# Fitting a minibinder to the exodeoxyribonuclease 7 small subunit

A phenylalanine offers its ring from a helix of our target, the exodeoxyribonuclease 7 small subunit of Pseudomonadota. It belongs to a long hydrophobic surface edged with glutamates. What should a binder lay against it?

Target sequence: MTRRKNAAQFEEAMAELEKLVEQMERGDITLEESLKFFERGVGLTRTCQQALQDAEQKVQILLEKNGQQTLEPFTDE

Starting minibinder, 91 residues: SNVPAAAMAGLPAPEKRIVRAQRGELTPPEAAFLISALGTFRKIRSVYRKIRRVLKELAKLEAEGEKADVKAILEVRRKIREYLREMRDAL

Co-folded model of the target and the binder:
Amino acid sequence: MTRRKNAAQFEEAMAELEKLVEQMERGDITLEESLKFFERGVGLTRTCQQALQDAEQKVQILLEKNGQQTLEPFTDE
Amino acid sequence: SNVPAAAMAGLPAPEKRIVRAQRGELTPPEAAFLISALGTFRKIRSVYRKIRRVLKELAKLEAEGEKADVKAILEVRRKIREYLREMRDAL
């Protein structure tokens, strides 16, 4: 269940990134605003990494359901 | 060698660019940082869009369950691993 929160966080991060890029492309931001946006953008990559790690776990489960035993170990800690 | 002219190339609203850009509001290093940051975020946005697509592919395969094509599942895994690397490299 908590893994579905990561998907929602991913979509929120995507929307924020789209807005950030649009604002920077317009050129209507100060240097201070752009530094804050850069720091936020770095944080968004961690949301993305978590979503992909959760997806890897789902892929492993799906492979096992399809008779693909012990293809590759994964850590779920 | 500085990038202020390049930063202005995609002109949006002239009045706002004139007020903000006043030619003296940004040093060349600050302008270079802004151009580099925009390039980085465009790359990250591209990776996010790829990830969104592959997560949709995975959801479809999950719905198929035991009938899902194993080659498609392995391709999704390959994409996930590739996008993890791309995300790390974007910064």

That ring is target Phe38, and the binder meets the surface mainly through its own helices 3 and 4. Every structure and binding outcome here is computed, not measured. Each design is compared with the parent sequence, the best so far, which changes only when a design outranks it.

## L55G+L61I+L91V

Problem: Explain briefly how L55G+L61I+L91V changes binding.

Solution: It leaves predicted binding as is. Glycine at binder position 55 gives up leucine's contact with target Phe10, while binder Val91 still meets target Thr45 and position 61 stays peripheral. New packing elsewhere may offset the loss.

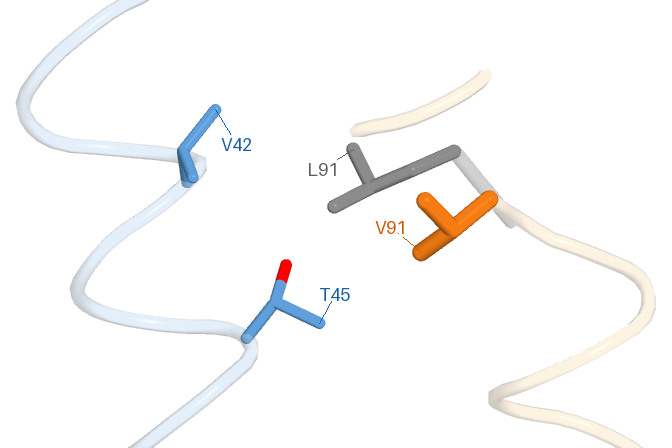
L91V beside target Val42 and Thr45, with the old side chain gray, the new one orange and target residues blue. Only one of the repeated predictions is pictured each time, with dashes for its possible hydrogen bonds; the text goes by what most predictions agree on, which may be fewer bonds.

## R52Q+A68M

Problem: How does R52Q+A68M fare against the parent sequence?

Solution: It is predicted to fare worse. In helix 3, binder Gln52 reduces a salt bridge with target Glu11 to a hydrogen bond. The binder's loop reaches target Leu62 through its new methionine but loses target Lys65 and Asn66. Either substitution could be responsible.

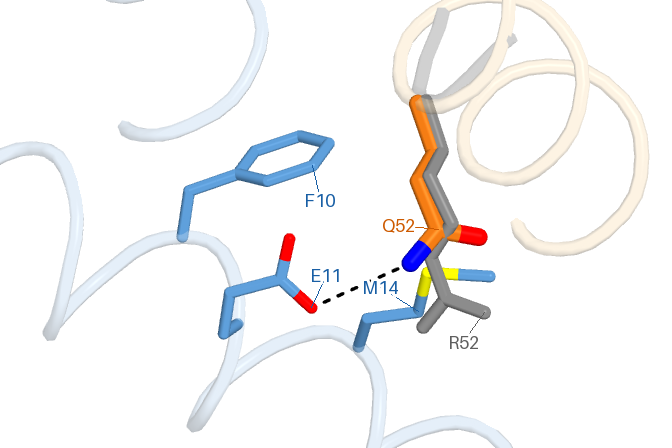
R52Q beside target Phe10, Glu11 and Met14.

## L38Y+L58M+R81H

Problem: Does L38Y+L58M+R81H weaken or strengthen the grip?

Solution: Neither, the modeled grip is essentially unchanged. Salt bridges to target Glu25 and Glu56 give way to hydrogen bonds from binder Tyr38 and His81. Binder Met58, still hydrophobic, trades target Ala55 for Leu62.

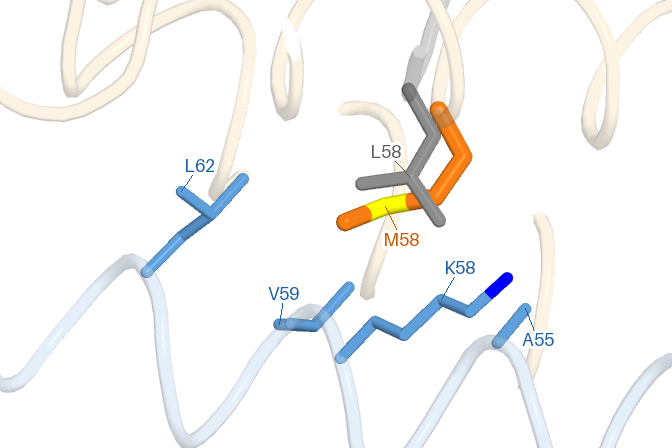
L58M beside target Ala55, Lys58, Val59 and Leu62.

## L38Q+L61F+I73H

Problem: Identify the impact of L38Q+L61F+I73H on binding strength.

Solution: Predicted strength falls sharply, and the binder cannot be placed reliably. In the parent sequence, Leu38 covers target Met24 and Glu25, and binder Ile73 covers target Leu62 and Leu63. Making both polar may loosen two distant patches at once, though added bulk at binder position 61 could also matter.

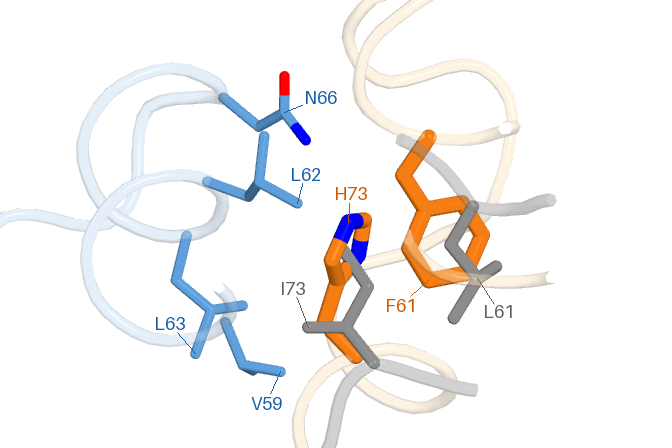
I73H and L61F with target Val59, Leu62, Leu63 and Asn66.

## R42H+M87W

Problem: What is the effect of R42H+M87W?

Solution: Neutral, by prediction. Binder His42 replaces a salt bridge to target Glu25 with a hydrogen bond. In helix 4, tryptophan meets target Thr45, Cys48 and Gln49 as methionine does, so its bulk finds no new partner.

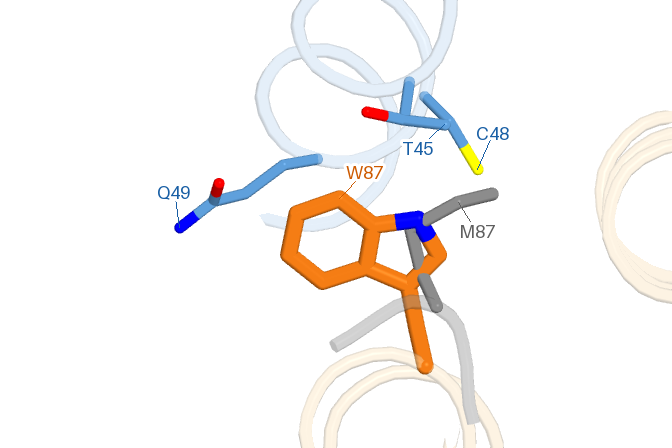
M87W beside target Thr45, Cys48 and Gln49.

## F33R+L61M+R81L

Problem: Explain how F33R+L61M+R81L changes binding.

Solution: It severely erodes predicted binding. Binder Arg33 abandons target Leu35 and Phe38, an oily patch that probably suits a charge poorly. Binder Leu81 swaps the salt bridge to target Glu56 for contact with target Phe74, although binder Arg77 takes over that bridge. No substitution can be blamed alone.

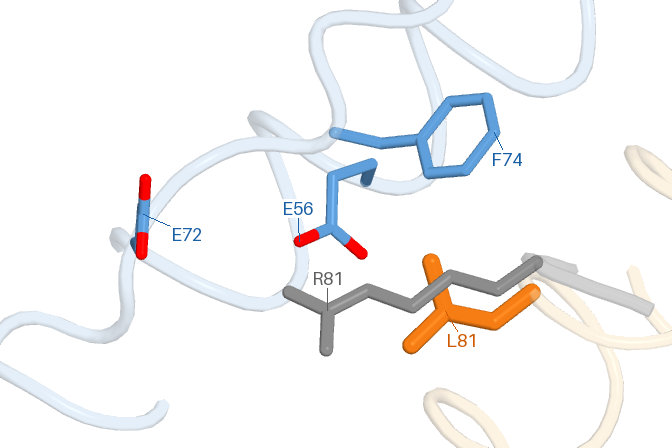
R81L with target Glu56, Glu72 and Phe74.

## F33N+L55F+L91V

Problem: Could you describe how F33N+L55F+L91V fares?

Solution: It is predicted to fare about equally. Binder Asn33 also lets go of target Leu35 and Phe38, so losing that contact can be tolerated. Binder Phe55 may compensate, keeping target Phe10 while its larger ring reaches target Ala51, Leu52 and Ala55.

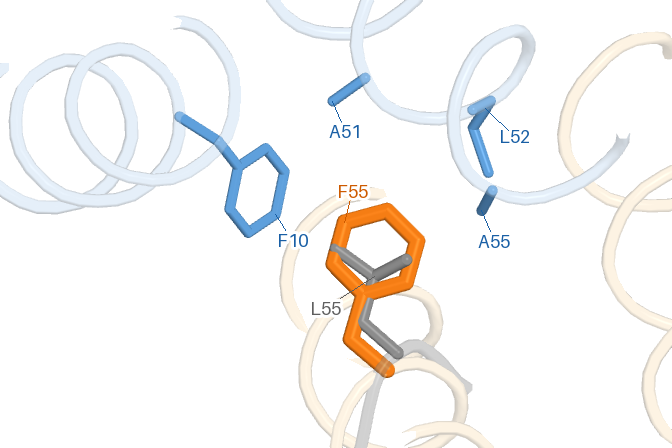
L55F beside target Phe10, Ala51, Leu52 and Ala55.

## L34I+I44M

Problem: Would L34I+I44M loosen or tighten the grip?

Solution: Neither, the computed grip holds steady. Binder Ile34 keeps leucine's partners, target Leu31 and Ser34. Binder Met44 settles against target Gly41, whereas isoleucine only grazes the target. Both substitutions preserve helix 3's hydrophobic face.

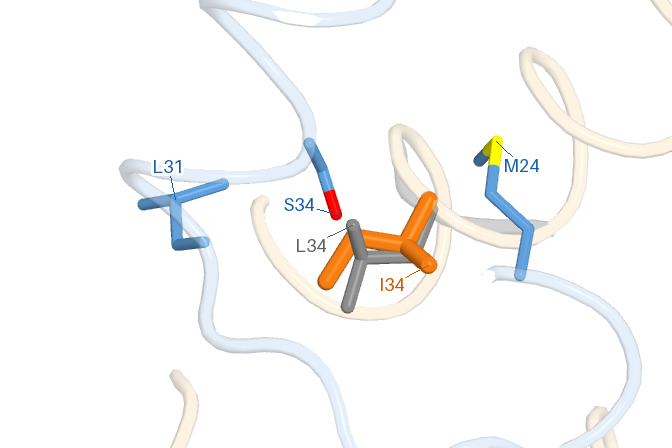
L34I beside target Met24, Leu31 and Ser34.

## L61S+E62R

Problem: Identify what L61S+E62R does to binding strength.

Solution: Predicted strength is essentially unaffected. Binder Ser61, like leucine, only brushes target Leu62. Binder Arg62 puts a positive charge beside target Lys58, which should repel it, but water may screen these flexible side chains.

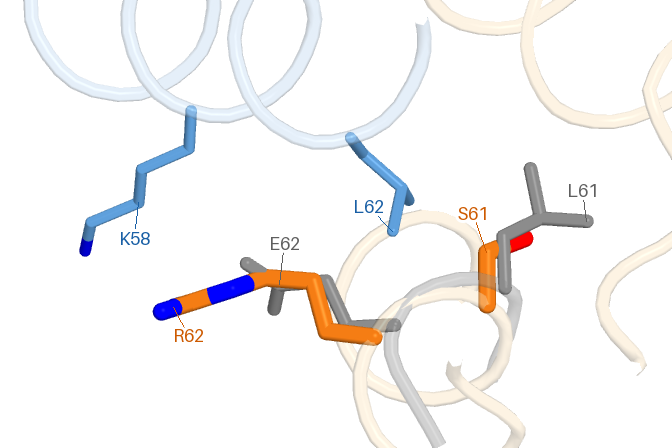
E62R and L61S beside target Lys58 and Leu62.

## R17I+M87H

Problem: What is the effect of R17I+M87H?

Solution: Positive, by prediction. Binder His87 retains packing against target Thr45, Cys48 and Gln49 and adds a hydrogen bond to that threonine's backbone. In helix 2, binder Ile17 only skims target Gly27. The new bond is a plausible cause, but neither substitution is tested alone. Both enter the parent sequence.

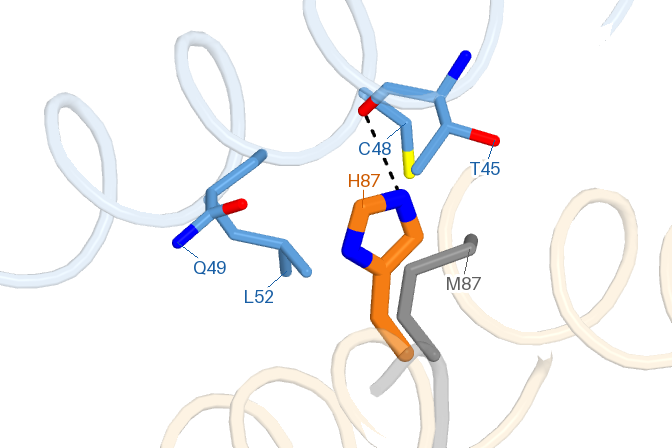
M87H beside target Thr45, Cys48, Gln49 and Leu52.

## L34I+Y48A+L84K

Problem: Explain briefly how L34I+Y48A+L84K changes binding.

Solution: It boosts predicted binding. Binder Lys84 still lies against target Leu52 and adds a salt bridge to target Glu56, a good use of a hydrocarbon stem with a charged tip. Binder Ile34 picks up target Ser34.

Binder Ala48 keeps only target Met14, shedding tyrosine's backbone hydrogen bonds and its contacts with target Phe10, Leu17, Leu44 and Cys48. Perhaps the smaller residue lets the helices settle, or perhaps lysine outweighs a loss. All three substitutions carry forward.

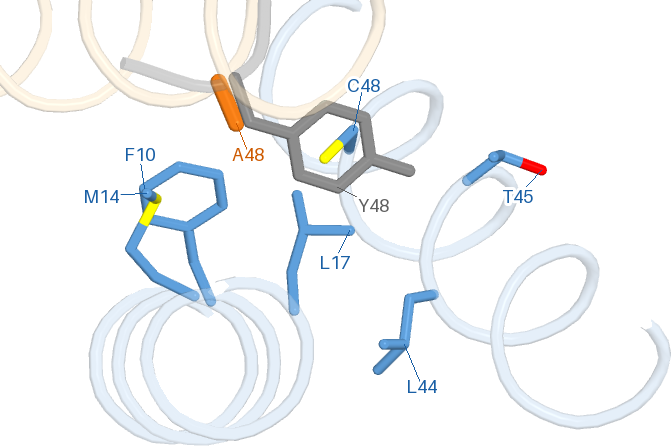
Y48A with target Phe10, Met14, Leu17, Leu44, Thr45 and Cys48.

## F41V+H87L

Problem: How does F41V+H87L compare with the parent sequence?

Solution: It is predicted to fare better. Binder Val41 keeps target Phe38 and exchanges target Leu20 and Gly41 for Met24, while binder Ala37 regains target Phe38. Binder Leu87 covers histidine's partners with a nonpolar side chain. Either may improve the fit, and both join the parent sequence.

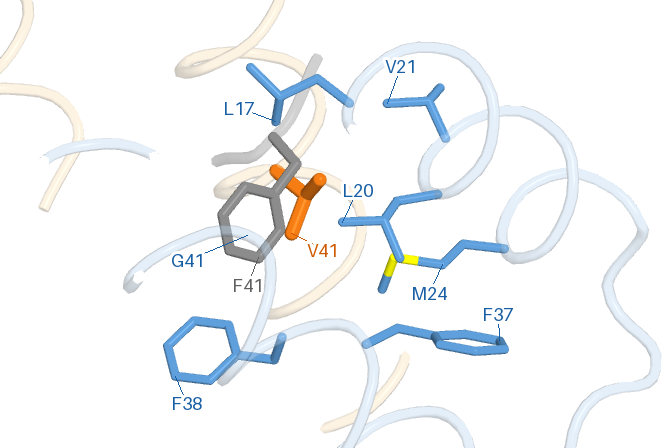
F41V with target Leu20, Met24, Phe38 and Gly41.

## I34S+R52F

Problem: Does I34S+R52F weaken or strengthen the grip?

Solution: Neither, the predicted grip is about the same. Binder Ser34 nearly loses target Leu31 and Ser34. Binder Phe52 keeps target Phe10 and Met14 but cannot form the salt bridge to target Glu11. The contacts do not explain why these losses cost so little.

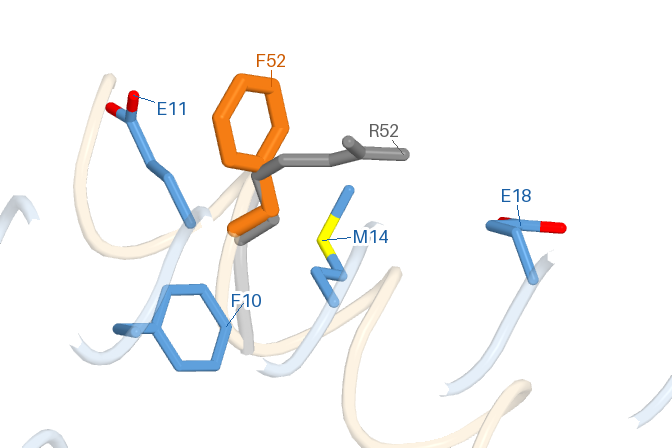
R52F beside target Phe10, Glu11, Met14 and Glu18.

## K16L+S36E+V41L

Problem: Identify the impact of K16L+S36E+V41L.

Solution: Modeled binding strength is essentially unaffected. Binder Leu16 loses lysine's hydrogen bond to the backbone of target Arg26, and binder position 36 still has no lasting partner. Binder Leu41 keeps target Phe38 while trading target Met24 for Gly41.

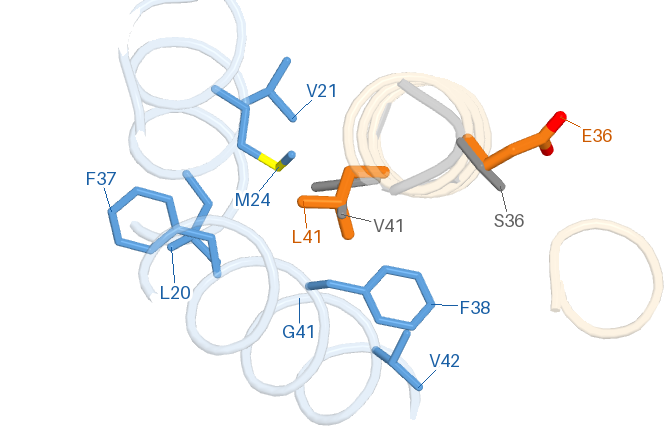
V41L and S36E with target Met24, Phe38 and Gly41.

## F33Y+L87V

Problem: How does F33Y+L87V affect binding?

Solution: The expected effect is neutral. Binder Tyr33 holds target Leu31, Ser34 and Leu35 but releases Phe38, and the shorter binder Val87 no longer reaches target Cys48. The remaining packing apparently suffices.

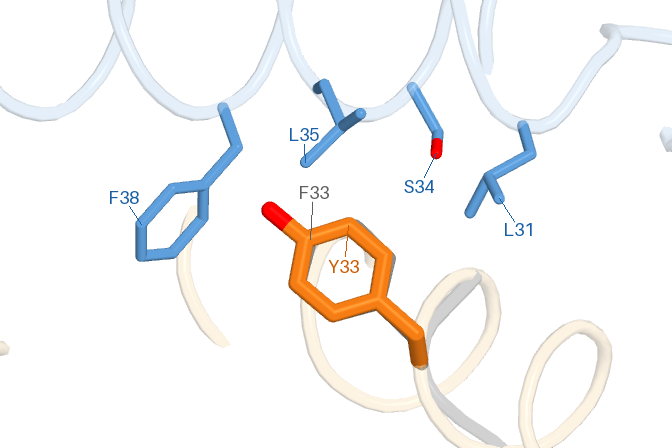
F33Y beside target Leu31, Ser34, Leu35 and Phe38.

## R52Q+I73K+R88K

Problem: Explain how R52Q+I73K+R88K changes binding.

Solution: It leaves predicted binding as is. Binder Gln52 again forfeits the salt bridge to target Glu11. Binder Lys73 may make up for it, preserving contact with target Leu62 and Leu63 while hydrogen bonding to target Asn66 and the Leu62 backbone. Binder position 88 stays disengaged.

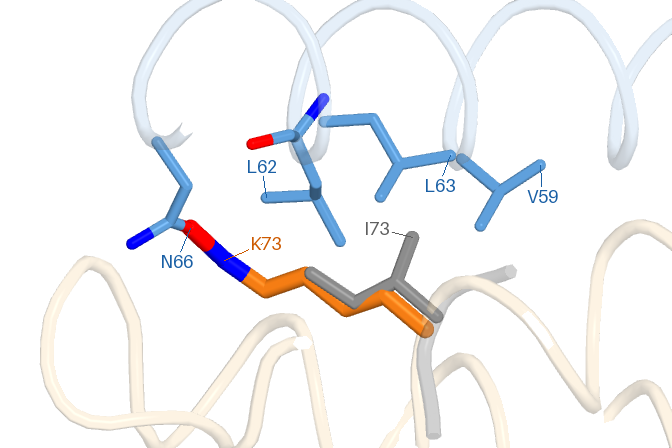
I73K beside target Val59, Leu62, Leu63 and Asn66.

## V41I+R81Y

Problem: Could you describe how V41I+R81Y fares?

Solution: About as well as the parent sequence, by prediction. Binder Ile41 adds target Gly41 to valine's partners. Binder Tyr81 replaces a salt bridge with packing against target Glu56 and Phe74, suggesting that charge is dispensable here.

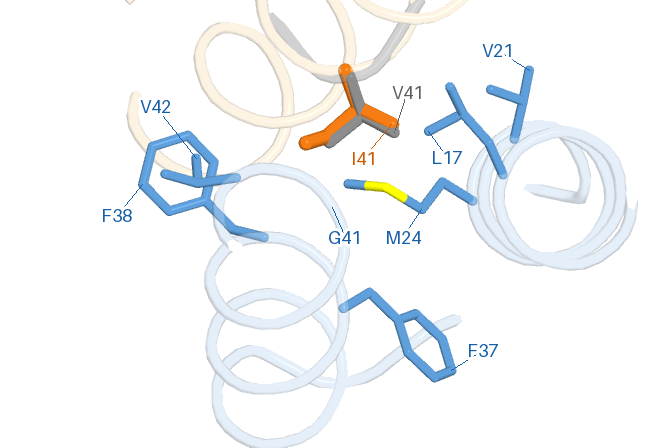
V41I with target Met24, Phe38 and Gly41.

## A13S+I44F

Problem: Would A13S+I44F loosen or tighten the grip?

Solution: Neither, the computed grip hardly moves. Binder Ser13 hydrogen bonds to the backbone of target Met24, and binder Phe44 adds target Gly41. Losses may cancel these gains, as binder Phe33 leaves target Phe38 and the salt bridge to target Glu11 breaks.

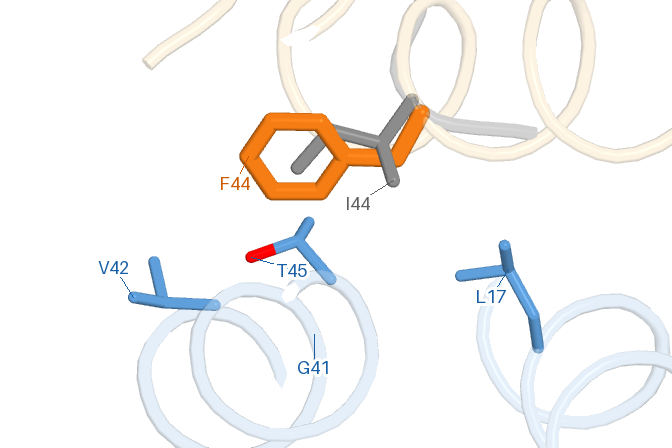
I44F beside target Leu17, Gly41, Val42 and Thr45.

## V41L+V70I

Problem: Identify what V41L+V70I does to binding strength.

Solution: Predicted strength is essentially unaffected. Binder Leu41 reaches target Gly41 while keeping target Met24 and Phe38, and binder Ile70 meets target Asn66 as valine does. Slightly larger hydrophobic side chains bring no evident advantage.

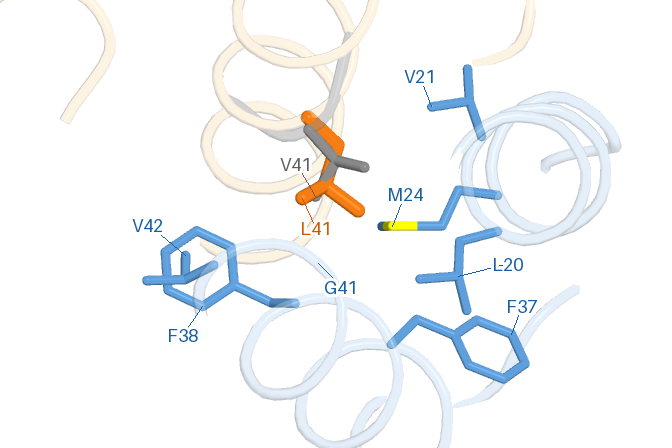
V41L with target Met24, Phe38 and Gly41.

## What this target wants

The best design arises from F41V+H87L and is predicted to bind far better than the start. Altogether it carries R17I+L34I+F41V+Y48A+L84K+M87L.

Final sequence: SNVPAAAMAGLPAPEKIIVRAQRGELTPPEAAFIISALGTVRKIRSVARKIRRVLKELAKLEAEGEKADVKAILEVRRKIREYKRELRDAL

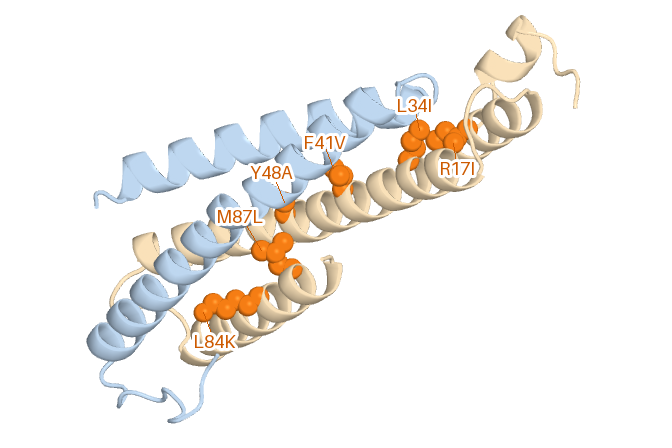
The final complex, with the target pale blue, the binder pale orange and side chains that differ from the start as orange spheres.

The predictions favor a long hydrophobic stripe. On binder helix 3, Phe33, Ile34, Leu38 and Val41 cover the target's Met24, Leu31 and Phe38 region, while binder Ile51 and Leu55 meet target Phe10. On binder helix 4, Ile73, Ile80 and Leu87 follow the target from Leu63 back to Thr45. More bulk is not reliably better: the best binder has valine at 41 and alanine at 48, though each arrives alongside other substitutions.

Along the edges, the favored design sets positive charges against the target's glutamates. Binder Arg42 pairs with target Glu25, binder Arg45 and Arg49 with target Glu18, binder Arg52 with target Glu11, and binder Arg81 and Lys84 with target Glu56. Individual bridges often appear expendable.

The predictions argue against making binder positions 38 and 73 polar together, or combining arginine at 33 with leucine at 81, although both of those designs also alter position 61. R52Q+A68M is disfavored too. They favor keeping the stripe continuous with modestly sized nonpolar side chains and flanking it with long, positively charged ones.